# Designing an antibody Fv against an IS200-like transposase domain

The starting design is an antibody Fv that lies across a largely helical face of a bacterial transposase IS200-like domain-containing protein.

Target: MELDRNQHSVYLLNYHLVMVVKYRRKVINDEISEYLKHRFVVVGQSYGINLQEWNHDIDHVHVLFRATPHTEMAKFLNAYKSSSSRMVKKLFPEIKRQLWKSAFWTQSYCLISTGGAPLEVVKKYIESQGRK

Starting design: VH: DVQLQESGPSLVKPSQTLSLTCSVTGDSDYLFLLSWIRKFPGNRLEYMGYVSFFGKTKYNPSLKSRISITRDTSKNQYYLDLNSVTTEDTATYYCANMLMEYWGQGTLVTVSA VL: DIVLTQSPATLSVTPGNSVSLSCRASQSVDSTLHWYQQKSHESPRLLIKAASYRESGIPSRFSGSGSGTDFTLSINSVETEDFGMYFCQQRNSRPRTFGGGTKLEIK

Binder residues are marked HC (heavy chain) or LC (light chain) and numbered sequentially along each chain, not by an antibody scheme. Unmarked residues belong to the target. All structures here are predicted, and every binding outcome is computed from them rather than measured.

At the start, HC F32, HC F53 and HC F54 cover the helix carrying E34, Y35, K37, H38 and V41. HC S52 hydrogen-bonds to E34, and HC D29 forms a salt bridge with R39. CDR-H3 meets the hydrophobic L91 and F92, while the light chain reaches K90, P93, E94 and R97. Basic residues from both chains pair with D30 and E31.

## Round 1

HC F32W + HC F53Y + HC L99Y is predicted to be favorable for binding. In CDR-H1, HC W32 keeps the contacts with E34, Y35 and H38 and also reaches F92, as a larger ring can. HC Y53 in CDR-H2 still meets H38, and HC Y99 in CDR-H3 still covers L91 and F92.

Elsewhere, HC Y50 gains a hydrogen bond to E31, while LC R91 loses its salt bridges to E31 and E94. Broader aromatic packing may outweigh that loss, though no single substitution can be credited. This variant becomes the running best.

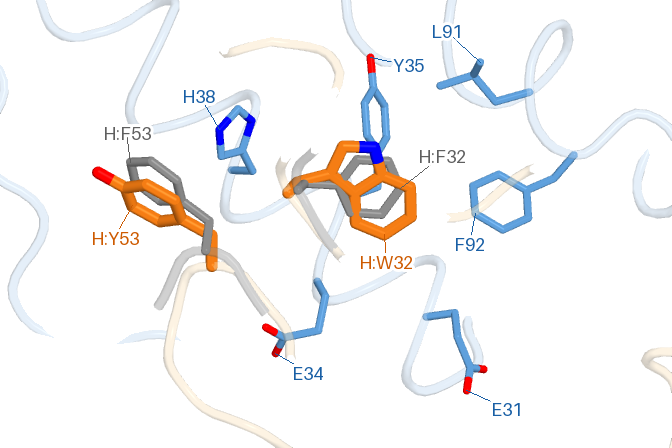
HC F32W and HC F53Y are shown near E34, Y35, H38 and F92, with old side chains in gray, new ones in orange and target residues in blue. Only one of the repeated predictions is pictured each time, with dashes for its possible hydrogen bonds; the text counts only contacts that most of the models share.

## Round 2

The HC W32F + HC F54D + HC Y99I variant, set against the running best, is a weaker predicted binder of the target. HC F32 retains the tryptophan's contacts, but HC I99 loses L91. In CDR-H2, HC D54 trades a ring lying against K37, H38 and V41 for a salt bridge to K37, and brings its negative charge close to E34.

The hydrogen bonds from HC Y50 and HC S52 also disappear. The new ion pair probably cannot repay the lost packing and added repulsion. The variant is set aside.

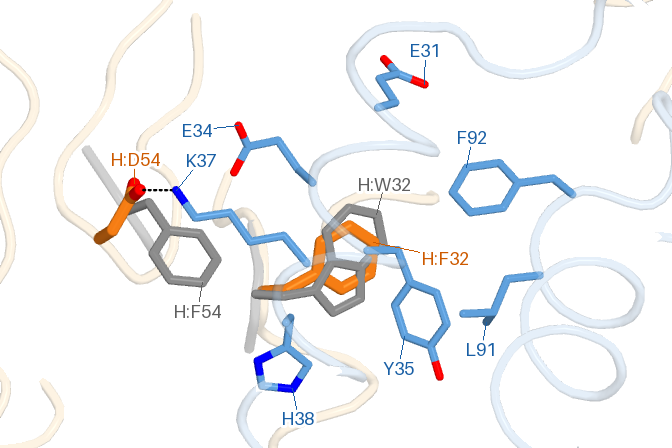
HC W32F and HC F54D are shown with E34, Y35, K37, H38 and F92.

## Round 3

The HC D29S + HC S52G + LC Y53Q variant of the binder loses much of its predicted affinity. Beforehand, HC D29 pairs with R39, HC S52 hydrogen-bonds to E34, and LC Y53 in CDR-L2 rests against P93 and K96. The substitutions remove a charge, a hydroxyl and a ring together. The variant cannot be placed reliably on the target, so there are no new contacts to interpret, and it is dropped.

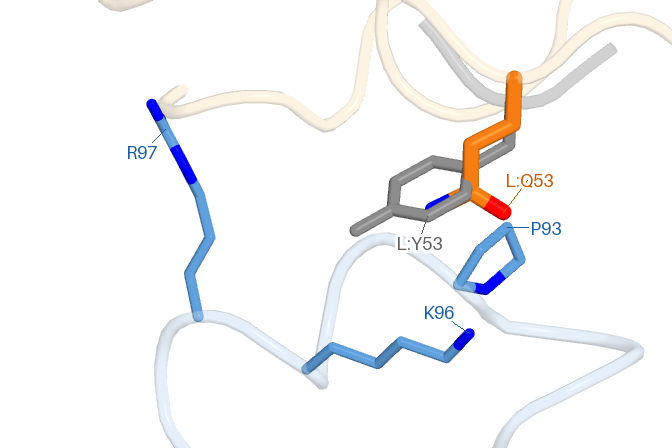
LC Y53Q is shown beside P93, K96 and R97.

## Round 4

HC L34I + HC M100A is computed to be favorable for binding. Neither position, in CDR-H1 and CDR-H3 respectively, touches the target consistently before or after. Elsewhere, HC D29 gains a hydrogen bond to Y35 and HC K58 a salt bridge to E31, while the light chain gives up some contact with K90, P93 and K96.

The substitutions may alter how the loops settle, but the contacts do not establish a cause. Both are carried forward.

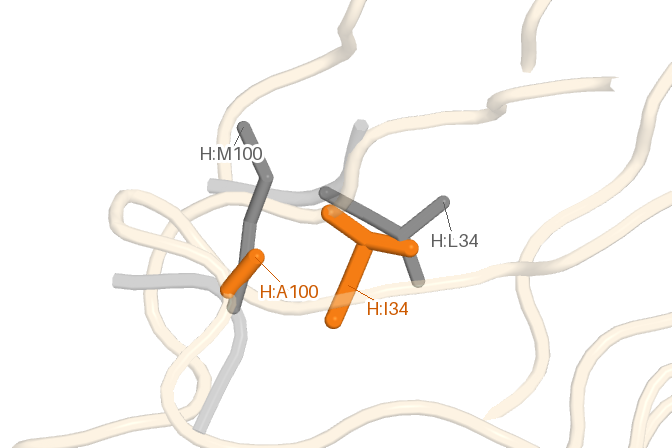
HC L34I and HC M100A are shown, with no target residue close enough to be drawn.

## Round 5

Set against the running best, the HC D29F + HC Y30E + HC L33N variant is predicted to be a far weaker binder. All three positions lie in CDR-H1. HC F29 lies against Y35, H38 and R39, but cannot make the aspartate's hydrogen bond or salt bridge. HC E30 only grazes L91, which the tyrosine covered, and HC N33 loses the leucine's faint contact with E31.

The unchanged HC W32 also loses E31, E34 and Y35, which suggests that the loop as a whole is disturbed. The running best stands.

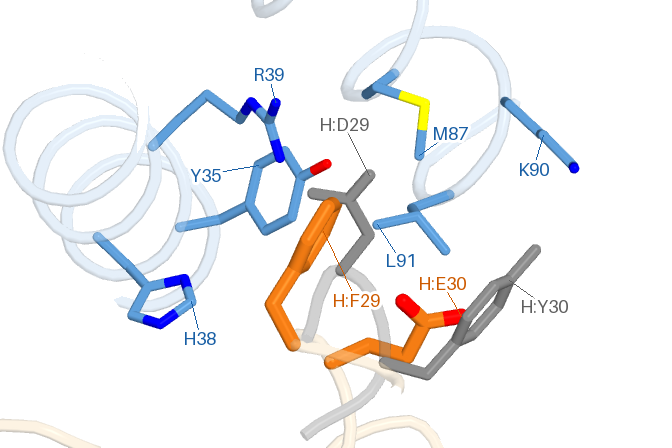
HC D29F and HC Y30E are shown with Y35, H38, R39, M87 and L91.

## Round 6

The LC T32I + LC R96H variant gains predicted affinity. In CDR-L1, LC I32 reaches E94, with which the threonine has no stable contact in the running best. Even a glutamate offers methylene groups for a nonpolar side chain to lean on.

In CDR-L3, LC H96 gives up the arginine's salt bridge to E31, and HC K58 loses its own as well. Those ion pairs therefore seem dispensable here, although the two substitutions' effects cannot be separated. The variant becomes the running best.

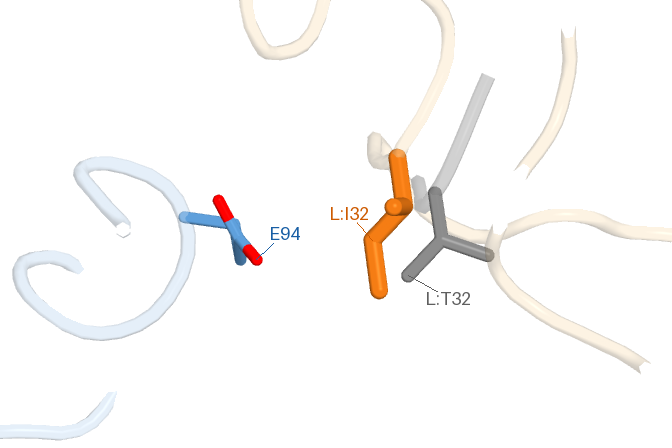
LC T32I is shown beside E94.

## Round 7

HC D29M + HC S52R + LC S31Y is predicted to be strongly unfavorable for binding. Methionine cannot reproduce the polar bonds of HC D29 to Y35 and R39. Arginine puts a long side chain where HC S52 fits against E34, and tyrosine enlarges LC S31, which only brushes E94 and R97.

No dependable model of the complex emerges. This round shares replacements of HC D29 and HC S52 with round 3, making both suspects without isolating either. The variant is discarded.

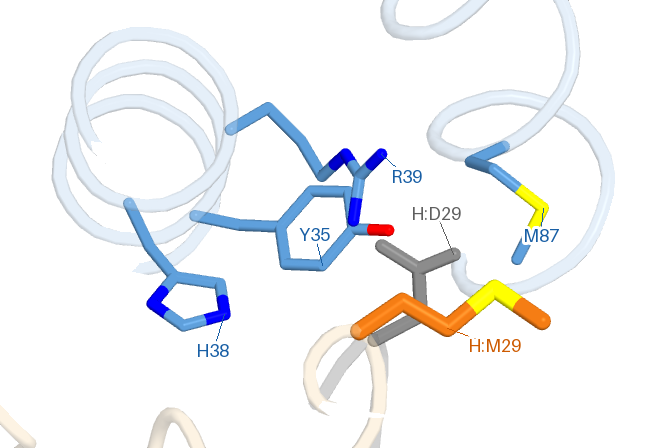
HC D29M is shown with Y35, H38, R39 and M87.

## Round 8

The HC Y53R + HC Y99W variant, set against the running best, is modelled as a roughly equivalent binder. HC R53 stays against H38 and adds a hydrogen bond to it. HC W99 keeps F92 and E94 and gains L91, exchanging the tyrosine's hydrogen bond to E94 for one to the L91 backbone.

Meanwhile, HC Y30, HC M98 and LC K49 lose contacts with L91 or F92. Gains and losses may simply cancel, and the running best is unchanged.

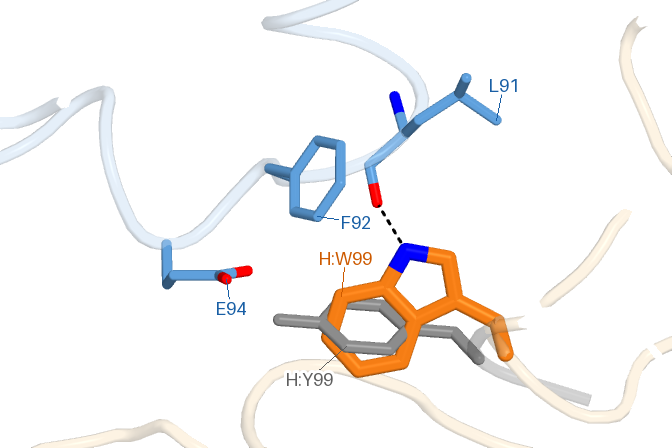
HC Y99W is shown with L91, F92 and E94.

## Round 9

The HC M98L + HC E101G + LC D30G variant gains computed affinity. In CDR-H3, HC L98 gives up the methionine's contacts with E31 and F92, and HC G101 loses a marginal one with L91. LC position 30, in CDR-L1, has no lasting contact in either form.

HC W32 now reaches L91, HC L33 meets E31 and HC K58 meets D30, while HC D29 loses its hydrogen bond to Y35. Removing two acids may suit a site bearing D30, E31, E34 and E94, but direct contacts do not explain the gain. All three substitutions are carried forward.

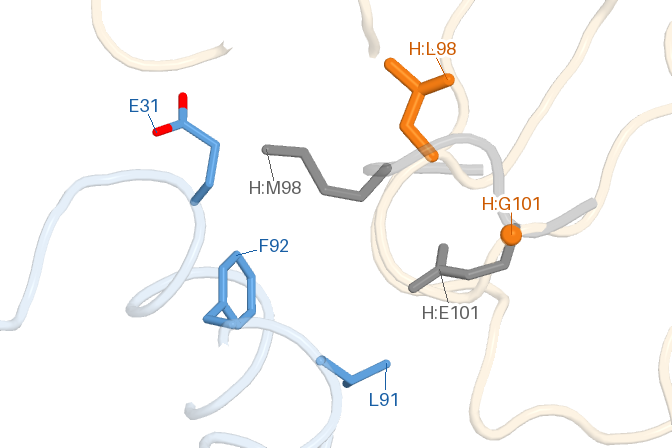
HC M98L and HC E101G are shown with E31, L91 and F92.

## Round 10

HC D29S + HC W32F is predicted to be about neutral for binding. HC S29 loses the salt bridge and only skims H38 and R39. HC F32 holds E34, Y35 and H38, and touches F92 in place of L91, which HC Y99 picks up.

The R39 salt bridge thus appears nonessential in this background, which weakens the case against HC D29S in round 3. The running best is retained.

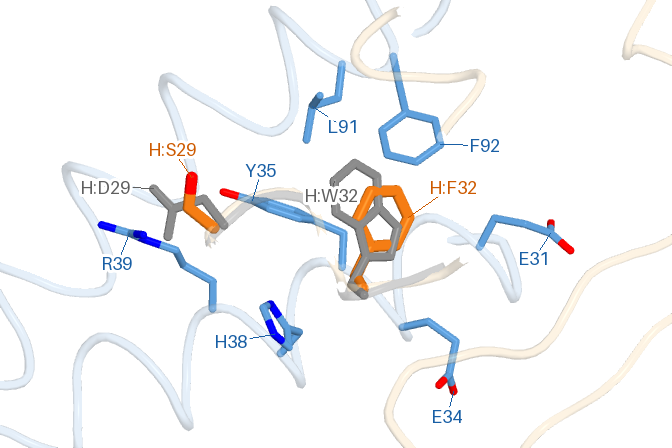
HC D29S and HC W32F are shown with E34, Y35, H38, R39, L91 and F92.

## Round 11

Compared with the running best, the HC D29G + HC L33Y + LC K49R variant is a weaker predicted binder. HC G29 loses the R39 salt bridge, and HC Y33, despite its size, makes less contact with E31 than leucine does. In the framework, LC R49 keeps P93 and the hydrogen bond to the L91 backbone, but loses the bond to K90.

HC Y50 also parts from E31, and HC K56 from E34. Given round 10, these wider losses may matter more than the salt bridge. The variant is not kept.

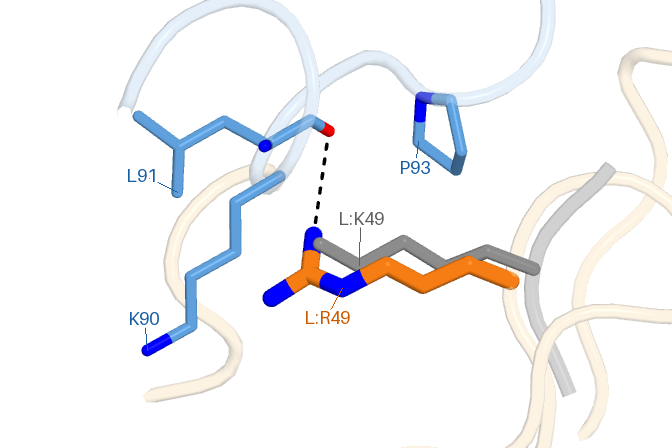
LC K49R is shown with K90, L91 and P93.

## Round 12

The HC F54I + HC Y99W + LC A50V variant suffers a large loss of predicted affinity. HC I54 keeps K37 but no longer reaches H38 or V41. LC V50 in CDR-L2 keeps E94 but loses P93 and a backbone hydrogen bond to R97. HC W99 holds E31 and F92 and hydrogen-bonds to E31, while HC Y50 loses that residue.

Since HC W99 is tolerated in round 8, the two branched side chains are the likelier causes. The running best stands.

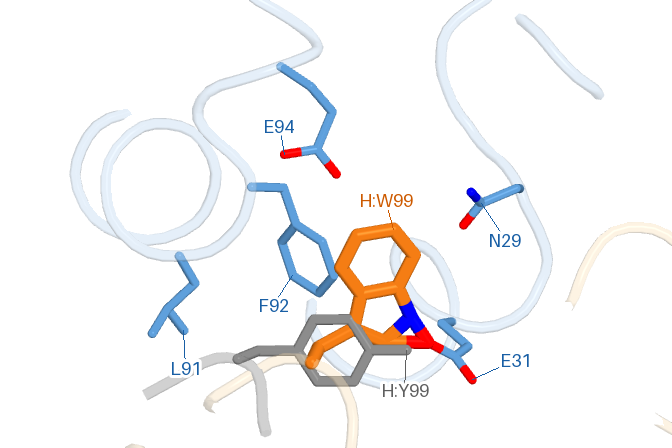
HC Y99W is shown with E31, L91, F92 and E94.

## Round 13

HC Y99F + LC S31K is computed to be about neutral for binding. HC F99 meets E31 and F92 as tyrosine does, suggesting that the ring matters more than its hydroxyl. LC K31 stays against R97, but replaces the serine's hydrogen bond with a nearby like charge, at no evident net cost. Neither substitution is adopted.

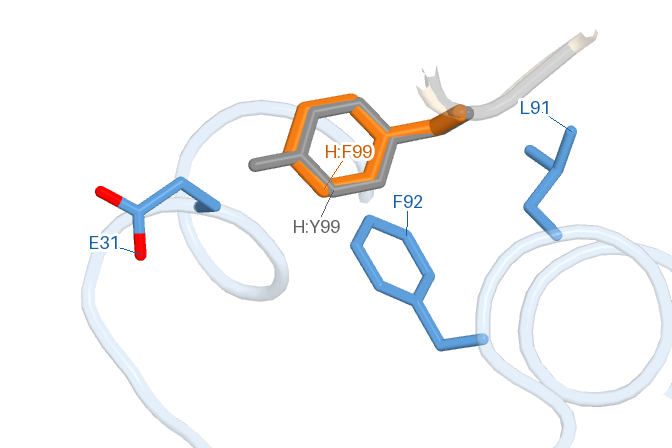
HC Y99F is shown beside E31, L91 and F92.

## Round 14

The HC F54G + HC Y99F + LC Y53R variant is predicted to bind more weakly than the running best. HC G54 leaves K37, H38 and V41 without their ring, while HC F99 again preserves its contacts. LC R53 keeps P93, but loses the tyrosine's packing against K96 and R97 and places a positive charge near K96.

Round 13 suggests that HC Y99F is harmless, so the two lost rings probably account for the decline. The variant is set aside.

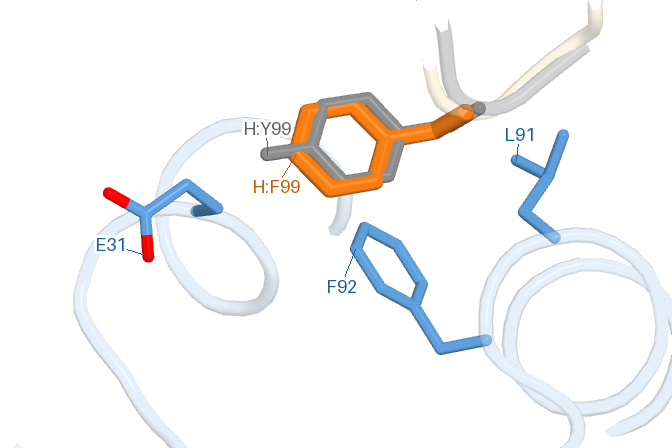
HC Y99F is shown with E31, L91 and F92.

## The final design

The best design overall comes from round 9 and combines the substitutions of rounds 1, 4, 6 and 9. It is predicted to bind far better than the start, with a confidently modelled interface.

Final design: VH: DVQLQESGPSLVKPSQTLSLTCSVTGDSDYLWLISWIRKFPGNRLEYMGYVSYFGKTKYNPSLKSRISITRDTSKNQYYLDLNSVTTEDTATYYCANLYAGYWGQGTLVTVSA VL: DIVLTQSPATLSVTPGNSVSLSCRASQSVGSILHWYQQKSHESPRLLIKAASYRESGIPSRFSGSGSGTDFTLSINSVETEDFGMYFCQQRNSRPHTFGGGTKLEIK

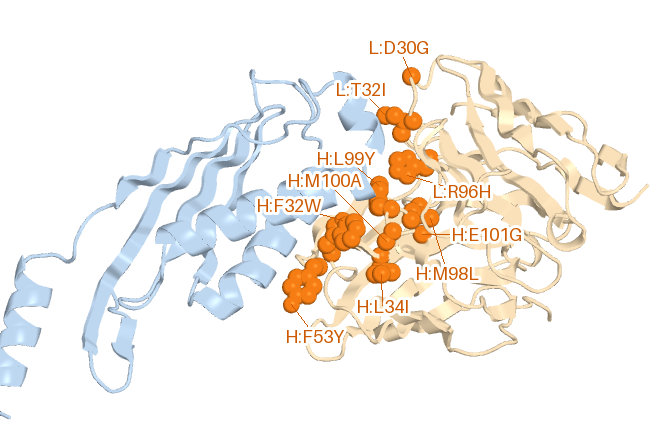
The final complex is shown with the target in pale blue, the binder in pale orange and side chains that differ from the start as orange spheres.

## What this target wants from a binder

The predictions favor aromatic coverage of the helix from E34 to V41 and of the patch around F92. HC 54 is best left as phenylalanine, since every variant carrying aspartate, isoleucine or glycine there fares worse. HC 32 accepts tryptophan or phenylalanine, and HC 99 suits tyrosine or phenylalanine, with mixed evidence for tryptophan. On the light chain, the favored design has tyrosine at LC 53 against P93, K96 and R97, a small alanine at LC 50, and isoleucine at LC 32 beside E94.

The predictions also favor keeping the hydrogen bonds from HC S52 to E34, HC Y50 to E31 and LC K49 to the target backbone, along with leucine at HC 33. Individual salt bridges to R39 and E31 appear more negotiable. They argue against trading a well-packed ring for a charge, particularly an acid near E34 or a base near K96, and against bulky replacements for HC D29 or HC S52. Because substitutions are always tested in groups, each of these preferences remains an inference.